# Side-chain replacements in a nanobody against the SufBD family protein PH0883

The site addressed here asks a binder to cover exposed nonpolar side chains while accommodating both acidic and basic groups around them. It is a largely helical surface of PH0883, an iron-sulfur cluster assembly SufBD family protein from Pyrococcus horikoshii. All structures and binding outcomes below are computed, and none comes from an assay.

Target sequence: MLLNGEDGSMTIKINHVKEYEALVEIYKKEGLDTSLFGNRIAAIIISGDKIIGLNSVPGVKIRGEEVENGVKADIEIADNVKLPFPIHLCTGYLRSEGYQKVIFNIKIGKNSIVKFTSHCIFPYAKDFSHEALTSIKVGENSWVSYEDEHIHGEGVRMISKTEIELNKNARYTGKFSLTKHRAKELKLEMIANLGERSVLELESKVKAVKDDSVEVREVAYLKGAYSRANLKSTVIAFDEARANVVNEAYGFGDYAKGHVECHEIVKGNADVQTVPLLRVKNDKAELTHEASIGRINEAQLMQLMAKGLTDEEATELIIRGLLGEY

Starting nanobody: EVQLVESGGGLVQPGGSLTLSCAASGFTFSSYALAWYRQAPGKKRELVAGITSGGSTVYMDSVKGRFTISRDNAKNSVYLQMNSLRAEDTAVYYCAAKLWYRGSYDYWGQGTLVTVSS

The two are predicted to dock like this:
């Protein structure tokens, strides 16, 4: 079924009102922004293989198609659009088991400024596989921000692949966060192609615990002259978790500048590997890498606990010290 | 079945000494961090002393120099030597064990009462 959001109001299918309300309550419980469900917010709200909310605003056209096991959506932002509110992408799955595939094709016109706030909401998942394919094309002189925070149950297997194309003078800032809930099995891949004078900033934060398995791959192709990329990955791994992070930057354009930053915090028997891959293909390009690995010490942790801190408080204090955050 | 059994509590005069013992069974003792906690009536449970799986020791400030924690991995036991006891040391003392990298204690004993009184 193909749905088009062409008016300025949120569309709720009658048979999905309870599911829509359940998502709002989960946002409230988890401290996420419930104003994203407001009438002035361009949005697509997905639960399982159903579109349960769809709203367009002037300058933003969202078309959704319900397909077997998921949703395919096309999101188009016109030229010269400067939105005062974020575009809301909500991907929910409220059952404990199953499979979901979501495909987003996002195209931003020229001279536009837009923010996306994305949430994947899988709080009850015990045996659930999620596949996300996202294509983002950013027109000339446009500035896009994309923030993605996830809420997962104990049994999510997630594969997410994102391709980003930045035209001349385009800017993209992306943030991914899965630190408050179980990663279990997570594979993230982000590949970006940068045009002339474009700027890419990607930041990912993942916490892996128990027997979690996390793979992160972020790739920047700095093809245009004066293109710039910053890739930052932070992995916190406890228990027996495993994480593999590969950050790649390829310098093709004159005066292209790339920086890759990897930070690891390990507690217990967790195993984290980071691999920077930097290829300078132009004498005038510059690529740099920074990495830090911190390991939480048992005696230090117990010393803080003897001063009255809980294990969680002591652990958080040590992590903030190792990351240099105050 | 996992068990932590405390012993050695009792009534003692100020300035006296007691040795608390905690015998463990049902888990791989040498892999765990051990701790003694205490709780006085109407107060929150507080960590008194801890010993890492590797044998490093920590103490709350008010007991440093007076209490000594030790472990014997061959006997699956942890001890708390309490010297120069004061009235404020009166409490129920609990033995606890956890894998150090986990956020909560896996096992707790039932407690042994220590009373310091004239």
């Amino acid at each position: 079924m193909l749905l088009n959001g062409e008016d300025g109001s949120m569309t709720i299918k009658i048979n999905h009102v309870k599911e829509y309300e359940a998502l709002v309550e989960i946002y409230k419980k988890e401290g996420l922004d419930t104003s994203l469900f407001g009438n002035r917010i361009a949005a697509i709200i997905i639960s399982g293989d159903k579109i349960i909310g769809l709203n367009s605003v002037p300058g933003v056209k969202i078309r959704g198609e319900e397909v077997e096991n998921g949703v395919k959506a096309d999101i188009e932002i016109a030229d010269n659009v400067k939105l005062p509110f974020p575009i809301h992408l909500c991907t929910g799955y409220l059952r404990s088991e199953g499979y979901q595939k979501v495909i987003f094709n996002i195209k931003i016109g020229k001279n536009s400024i837009v923010k996306f706030t994305s949430h994947c909401i899988f709080p009850y998942a015990k045996d659930f596989s999620h596949e996300a394919l996202t294509s983002i094309k950013v027109g000339e002189n446009s500035w896009v921000s994309y923030e993605d925070e996830h809420i997962h149950g104990e049994g999510v297997r997630m594969i997410s692949k994102t391709e980003i194309e930045l035209n001349k003078n385009a800017r993209y800032t992306g943030k991914f966060s899965l630190t408050k809930h179980r990663a279990k099995e997570l594979k993230l891949e982000m590949i970006a192609n940068l045009g002339e004078r474009s700027v890419l900033e990607l930041e990912s934060k993942v916490k892996a615990v128990k027997d979690d398995s996390v793979e992160v791959r972020e790739v920047a192709y700095l093809k245009g002259a004066y293109s710039r990329a910053n890739l930052k990955s932070t992995v916190i791994a406890f228990d027996e978790a495993r994480a593999n992070v590969v950050n790649e930057a390829y310098g093709f354009g004159d005066y292209a500048k790339g920086h890759v930053e990897c930070h690891e915090i390990v507690k217990g028997n967790a195993d984290v590997q980071t691999v920077p891959l930097l290829r300078v293909k132009n004498d005038k390009a510059e690529l740099t890498h920074e990495a830090s690995i911190g390991r939480i010490n048992e005696a230090q942790l117990m010393q803080l606990m003897a001063k009255g801190l809980t294990d969680e408080e002591a652990t958080e204090l040590i992590i903030r010290g190792l990351l240099g955050e105050y | 079945e996992v068990q932590l059994v405390e012993s050695g509590g009792g009534l003692v005069q100020p300035g006296g000494s007691l040795t608390l013992s905690c015998a463990a069974s049902g888990f791989t003792f040498s892999s765990y961090a051990l701790a003694w906690y205490r709780q006085a009536p109407g107060k929150k449970r507080e960590l008194v002393a801890g010993i890492t799986s590797g044998g490093s020791t920590v103490y709350m400030d008010s007991v440093k120099g007076r209490f000594t924690i030790s472990r014997d991995n061959a006997k699956n036991s942890v001890y708390l030597q309490m010297n120069s006891l004061r009235a404020e040391d009166t409490a129920v003392y609990y033995c606890a064990a956890k894998l150090w990298y986990r956020g909560s204690y896996d096992y707790w004993g039932q407690g042994t009462l220590v009373t310091v009184s004239s």

Numbering is sequential along each chain and follows no antibody scheme. In the starting model, binder Leu47, Val58 and Tyr105 cover target Met302, Gln303, Met305 and Ala306 between them. In the binding loop CDR2, Ser53 hydrogen-bonds to target Glu298. In CDR3, Lys98 pairs with target Asp311, Trp100 lies against target Lys267, Ile296, Glu298 and Leu301, and Tyr101 forms a backbone hydrogen bond with Lys267.

Each variant is built on and compared with the reference, meaning the best design so far.

## 1. Y105F

The Y105F variant is classified as affinity-neutral in the prediction. Binder Phe105 rests on target Met305 as tyrosine does, which suggests that the hydroxyl adds little to this nonpolar contact. The starting design remains the reference.

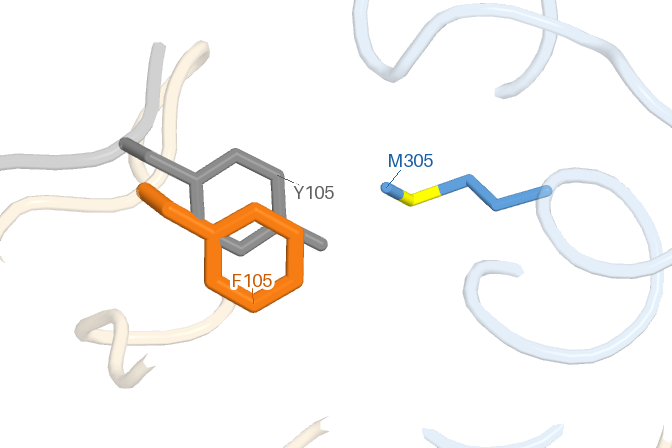
Y105F beside target Met305, with the old side chain in gray, the new one in orange and the target in blue. Each close-up shows one of several predicted models, with close polar atoms joined by dashes; a bond that most other predictions lack is treated as absent in the text.

## 2. V58L/W100R

According to the prediction, V58L/W100R binds far worse than the reference. Binder Val58 normally meets target Met302, Gln303 and Ala306, where leucine may be too bulky. Arginine at 100 would replace a broad ring with a positive charge near target Lys267. Either could be responsible, since the variant cannot be placed reliably, and both are discarded.

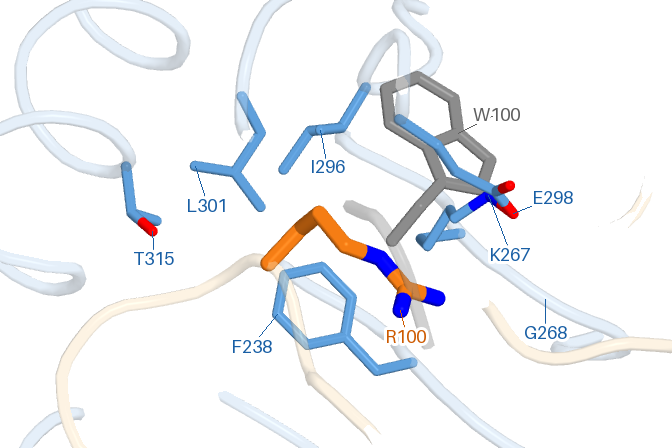
W100R, with the old binder overlaid on the new pose, among target residues including Lys267, Ile296, Glu298 and Leu301.

## 3. S56Y/A97K/K98I

The predicted effect of S56Y/A97K/K98I on binding is detrimental. In the reference, binder Ser56 grazes target Ala299, Ala97 has no stable partner, and Lys98 forms a salt bridge with target Asp311. Isoleucine cannot make that bridge, and a lysine one position earlier probably points elsewhere. The new binding geometry is uncertain, and the reference stands.

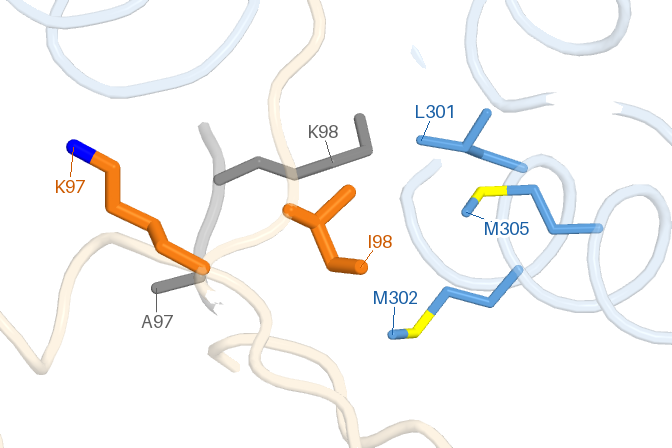
K98I and A97K, with the old binder overlaid on the new pose, and target Leu301, Met302 and Met305.

## 4. A97K/K98I/Y105F

For A97K/K98I/Y105F, the computed classification is affinity-reducing. Again no dependable pose emerges, and nothing is retained. Because Y105F alone is neutral, suspicion falls on the pair shared with variant 3. Losing the bridge to target Asp311 is a plausible cause, but its effect cannot be separated from that of adding binder Lys97.

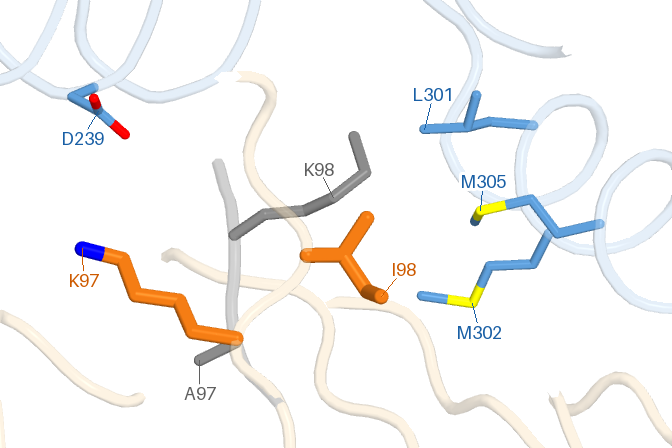
K98I and A97K, with the old binder superposed on the new pose, and target Asp239, Leu301, Met302 and Met305.

## 5. A35G/G103K/Y105W

The A35G/G103K/Y105W variant is predicted to bind better than the reference. Where binder Gly103 only brushes target Asp311, Lys103 reaches target Glu312 and forms a salt bridge. Binder Trp105 keeps the contact with target Met305 using a larger ring. Binder position 35 has no steady contact before or after, while nearby Ala33 gains one with target Met302. No replacement can be credited alone, and all three enter the new reference.

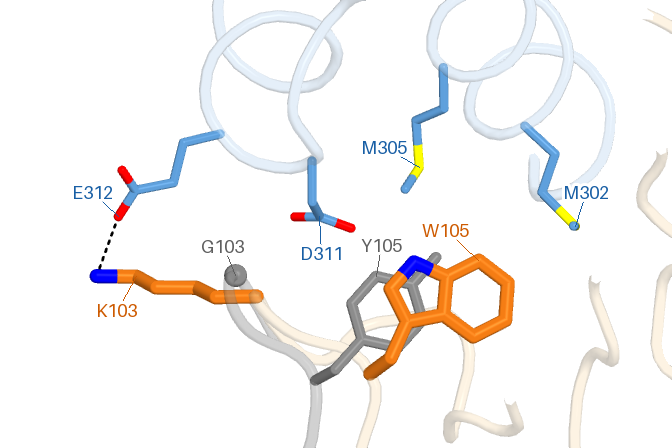
G103K and Y105W with target Met302, Met305, Asp311 and Glu312.

## 6. S56R/K103G

The modelled effect of S56R/K103G on binding is slightly detrimental. Binder Arg56 makes fuller contact with target Ala299 than serine does, but Gly103 gives up the bridge to target Glu312. Target Lys307 also loses both its salt bridge with binder Asp61 and its presumably repulsive proximity to binder Lys64. These opposing changes may partly cancel, and the reference is kept.

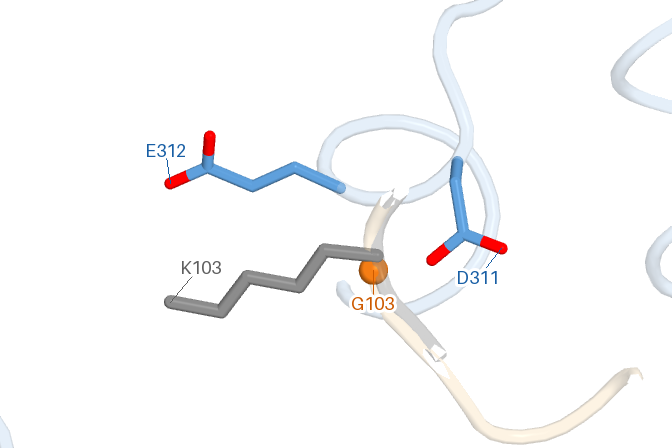
K103G with target Asp311 and Glu312.

## 7. S56T/D61E/K103G

The prediction classifies S56T/D61E/K103G as affinity-neutral. Binder Thr56 settles against target Ala299, while Glu61 and Gly103 lack the bridges to target Lys307 and Glu312. Binder Lys64 again ceases to lie near Lys307. The two bridges therefore seem dispensable, perhaps because threonine's packing compensates. The reference is unchanged.

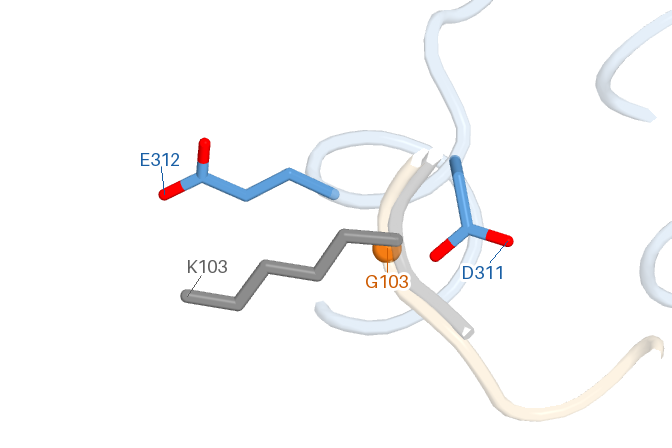
K103G beside target Asp311 and Glu312.

## 8. S56T/W100F/K103G

According to the prediction, S56T/W100F/K103G binds worse than the reference. Binder Phe100 retains only target Glu298 among tryptophan's partners, and neighboring Tyr101 loses its backbone hydrogen bond with target Lys267. Thr56 and Gly103 behave as in the neutral variant 7, so the smaller ring at 100 is the likeliest cause. The variant is set aside.

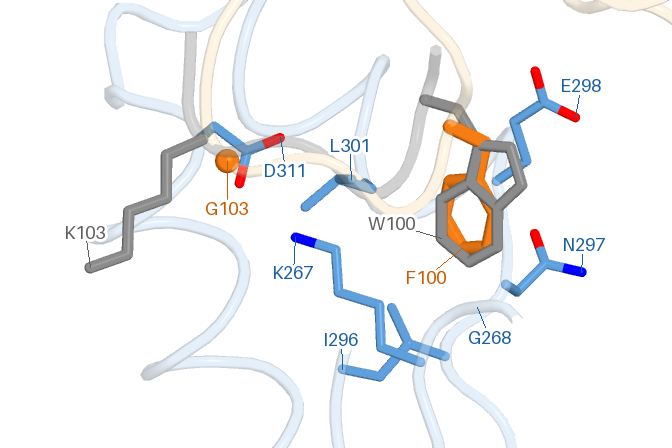
W100F and K103G with target residues including Lys267, Ile296, Glu298, Leu301 and Asp311.

## 9. S31K/A33T/K103P

The computed effect of S31K/A33T/K103P on binding is slightly favorable. Binder Thr33 keeps alanine's contact with target Met302 and brings a hydroxyl, gaining a hydrogen bond to target Glu298. Binder Pro103 only skims target Asp311 and Glu312, with no salt bridge, and position 31 stays unengaged. Binder Ser53 loses its hydrogen bonds to Glu298, and Thr52 its contact with target Ala299. The new bond, or a loop stiffened by proline, may outweigh these losses. This variant becomes the reference.

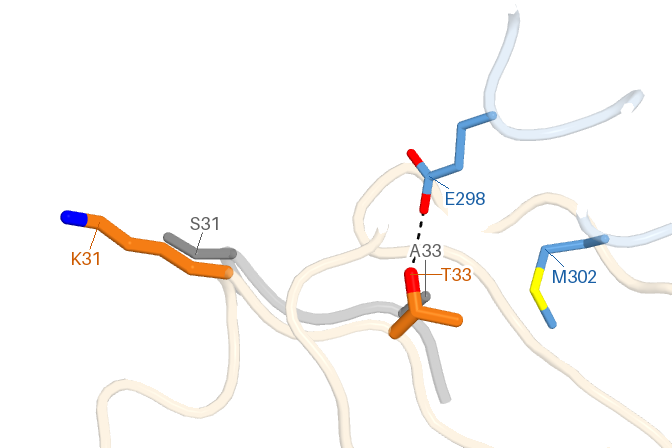
A33T and S31K with target Glu298 and Met302.

## 10. W100R/Y101E/W105M

For W100R/Y101E/W105M, the predicted classification is strongly affinity-reducing. The binder loses three aromatic side chains: Trp100, Tyr101 (against target Asp239, Lys267 and Gly268) and Trp105 (against target Met302 and Met305). Flexible or charged substitutes probably cover these surfaces poorly, although no trustworthy pose shows how. Both variants containing W100R fare badly, but neither isolates it. The reference stands.

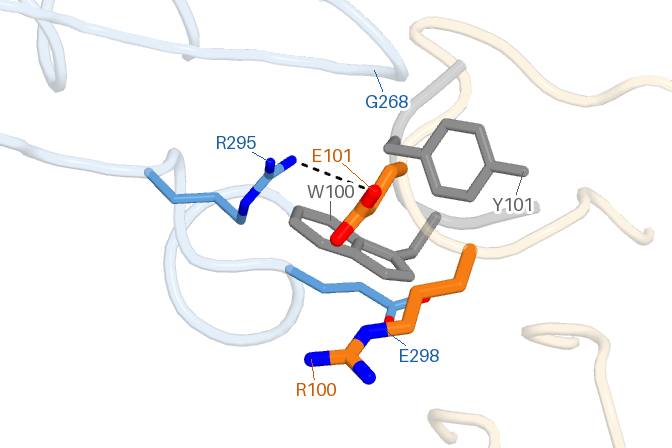
W100R and Y101E, with the old binder overlaid on the new pose, and target Gly268, Arg295 and Glu298.

## 11. T52Y/S53K/V58D/W105F

The T52Y/S53K/V58D/W105F variant is expected to bind far worse than the reference. In the reference, binder Thr52 and, marginally, Ser53 touch target Glu298, while Val58 and Trp105 cover the methionine-bearing helix. Burying aspartate on that largely nonpolar surface would be costly, and tyrosine at 52 may crowd the interface. With the new pose unresolved, these remain inferences, and no replacement is kept.

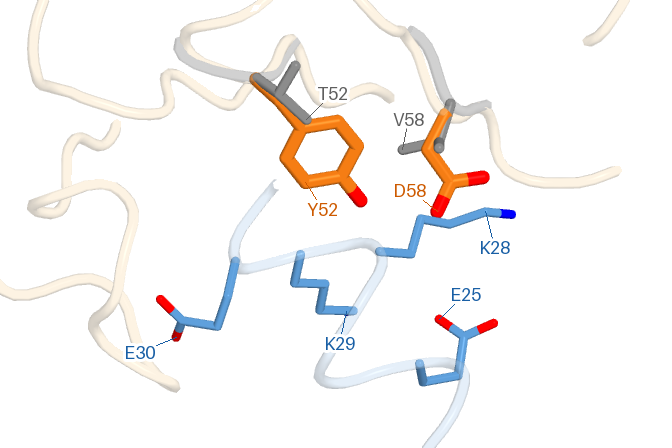
V58D and T52Y, with the old binder overlaid on the new pose, and target Glu25, Lys28, Lys29 and Glu30.

## 12. K31S/S56T/S104G

The predicted effect of K31S/S56T/S104G on binding is neutral. None of these binder positions has a steady contact in the reference. Thr56 now meets target Ala299 and Gly104 forms a backbone hydrogen bond with target Asp311, but binder Trp100 loses target Leu301. The gains and the loss may balance, and the reference is retained.

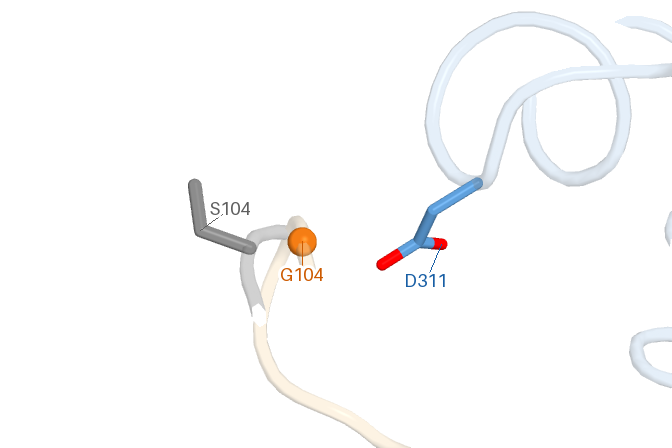
S104G with target Asp311.

## 13. K31S/S53R/S56T/K64E/S104G

The calculation classifies K31S/S53R/S56T/K64E/S104G as slightly affinity-enhancing. The contact changes of variant 12 recur, and binder Thr52 regains target Ala299. Where serine hardly reaches target Glu298, binder Arg53 lies along it, forming a salt bridge and a backbone hydrogen bond. This charge pairing plausibly explains the edge over variant 12, although K64E, which has no steady contact, is also new. All five replacements pass into the reference.

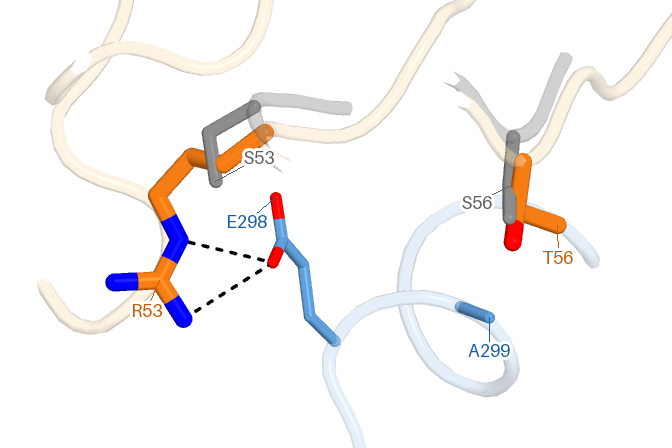
S53R and S56T with target Glu298 and Ala299.

## 14. S31K

According to the prediction, S31K binds about as well as the reference. Neither serine nor lysine at this binder position holds a contact with the target, consistent with an exposed site that tolerates either. Ser31 stays.

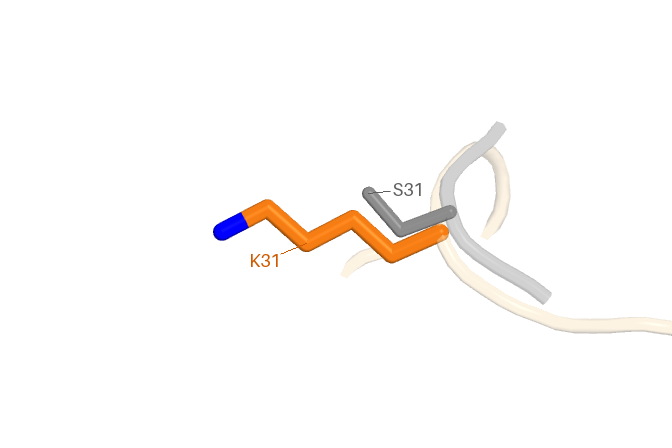
S31K, with no target residue near enough to be drawn.

## 15. T33S/L99V/G104N

The modelled effect of T33S/L99V/G104N on binding is favorable. Binder Ser33 keeps the hydrogen bond to target Glu298 but leaves target Met302, Asn104 lacks glycine's bond to target Asp311, and position 99 remains without a partner. These local contacts do not explain the gain. Elsewhere, binder Lys98 gains target Met305, Trp100 recovers target Leu301, and Tyr101 regains its backbone hydrogen bond with target Lys267. The replacements may therefore seat CDR3 better, and all three are adopted.

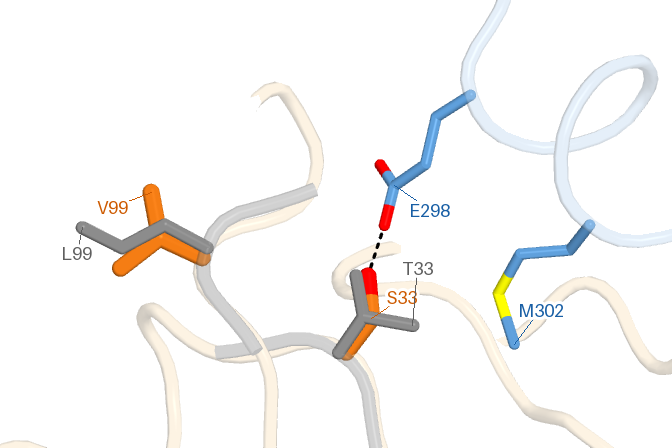
T33S and L99V with target Glu298 and Met302.

## The resulting design and the preferences of the site

Variant 15 is the best design overall and differs from the start by A33S/A35G/S53R/S56T/K64E/L99V/G103P/S104N/Y105W. It is predicted to bind far better than the starting nanobody, with moderate confidence in the modelled interface.

Final sequence: EVQLVESGGGLVQPGGSLTLSCAASGFTFSSYSLGWYRQAPGKKRELVAGITRGGTTVYMDSVEGRFTISRDNAKNSVYLQMNSLRAEDTAVYYCAAKVWYRPNWDYWGQGTLVTVSS

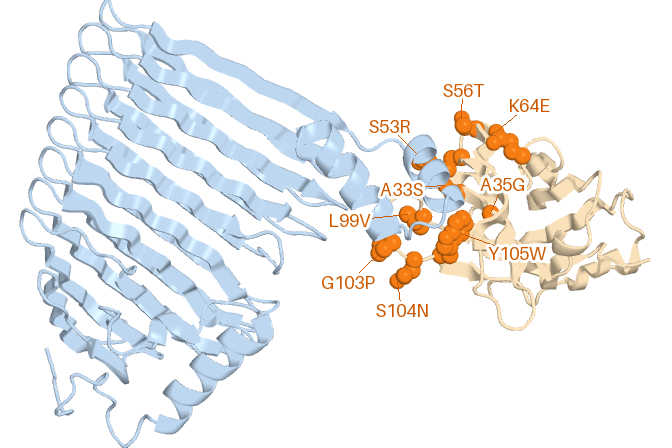
The whole final complex, with the target in pale blue, the binder in pale orange and side chains that differ from the start as orange spheres.

The predictions favor an aromatic CDR3 beside compact nonpolar contacts. Binder Trp100 spans target Lys267, Ile296, Glu298 and Leu301, while Tyr101 hydrogen-bonds to target Glu240 and Lys267. Binder Leu47, Val58 and an aromatic residue at 105 cover the helix around target Met302, Met305 and Ala306, and threonines at 52 and 56 suit target Ala299.

Around this core, the favored designs offer target Glu298 a small hydroxyl side chain at binder position 33 and arginine at 53, and pair target Asp311 with binder Lys98. Salt bridges from binder positions 61 and 103 appear optional, and position 31 accepts serine or lysine. The predictions argue against shrinking Trp100, putting charge in place of the CDR3 aromatics, enlarging or charging Val58, and shifting the lysine from 98 to 97, although each of these cautions rests on combined replacements.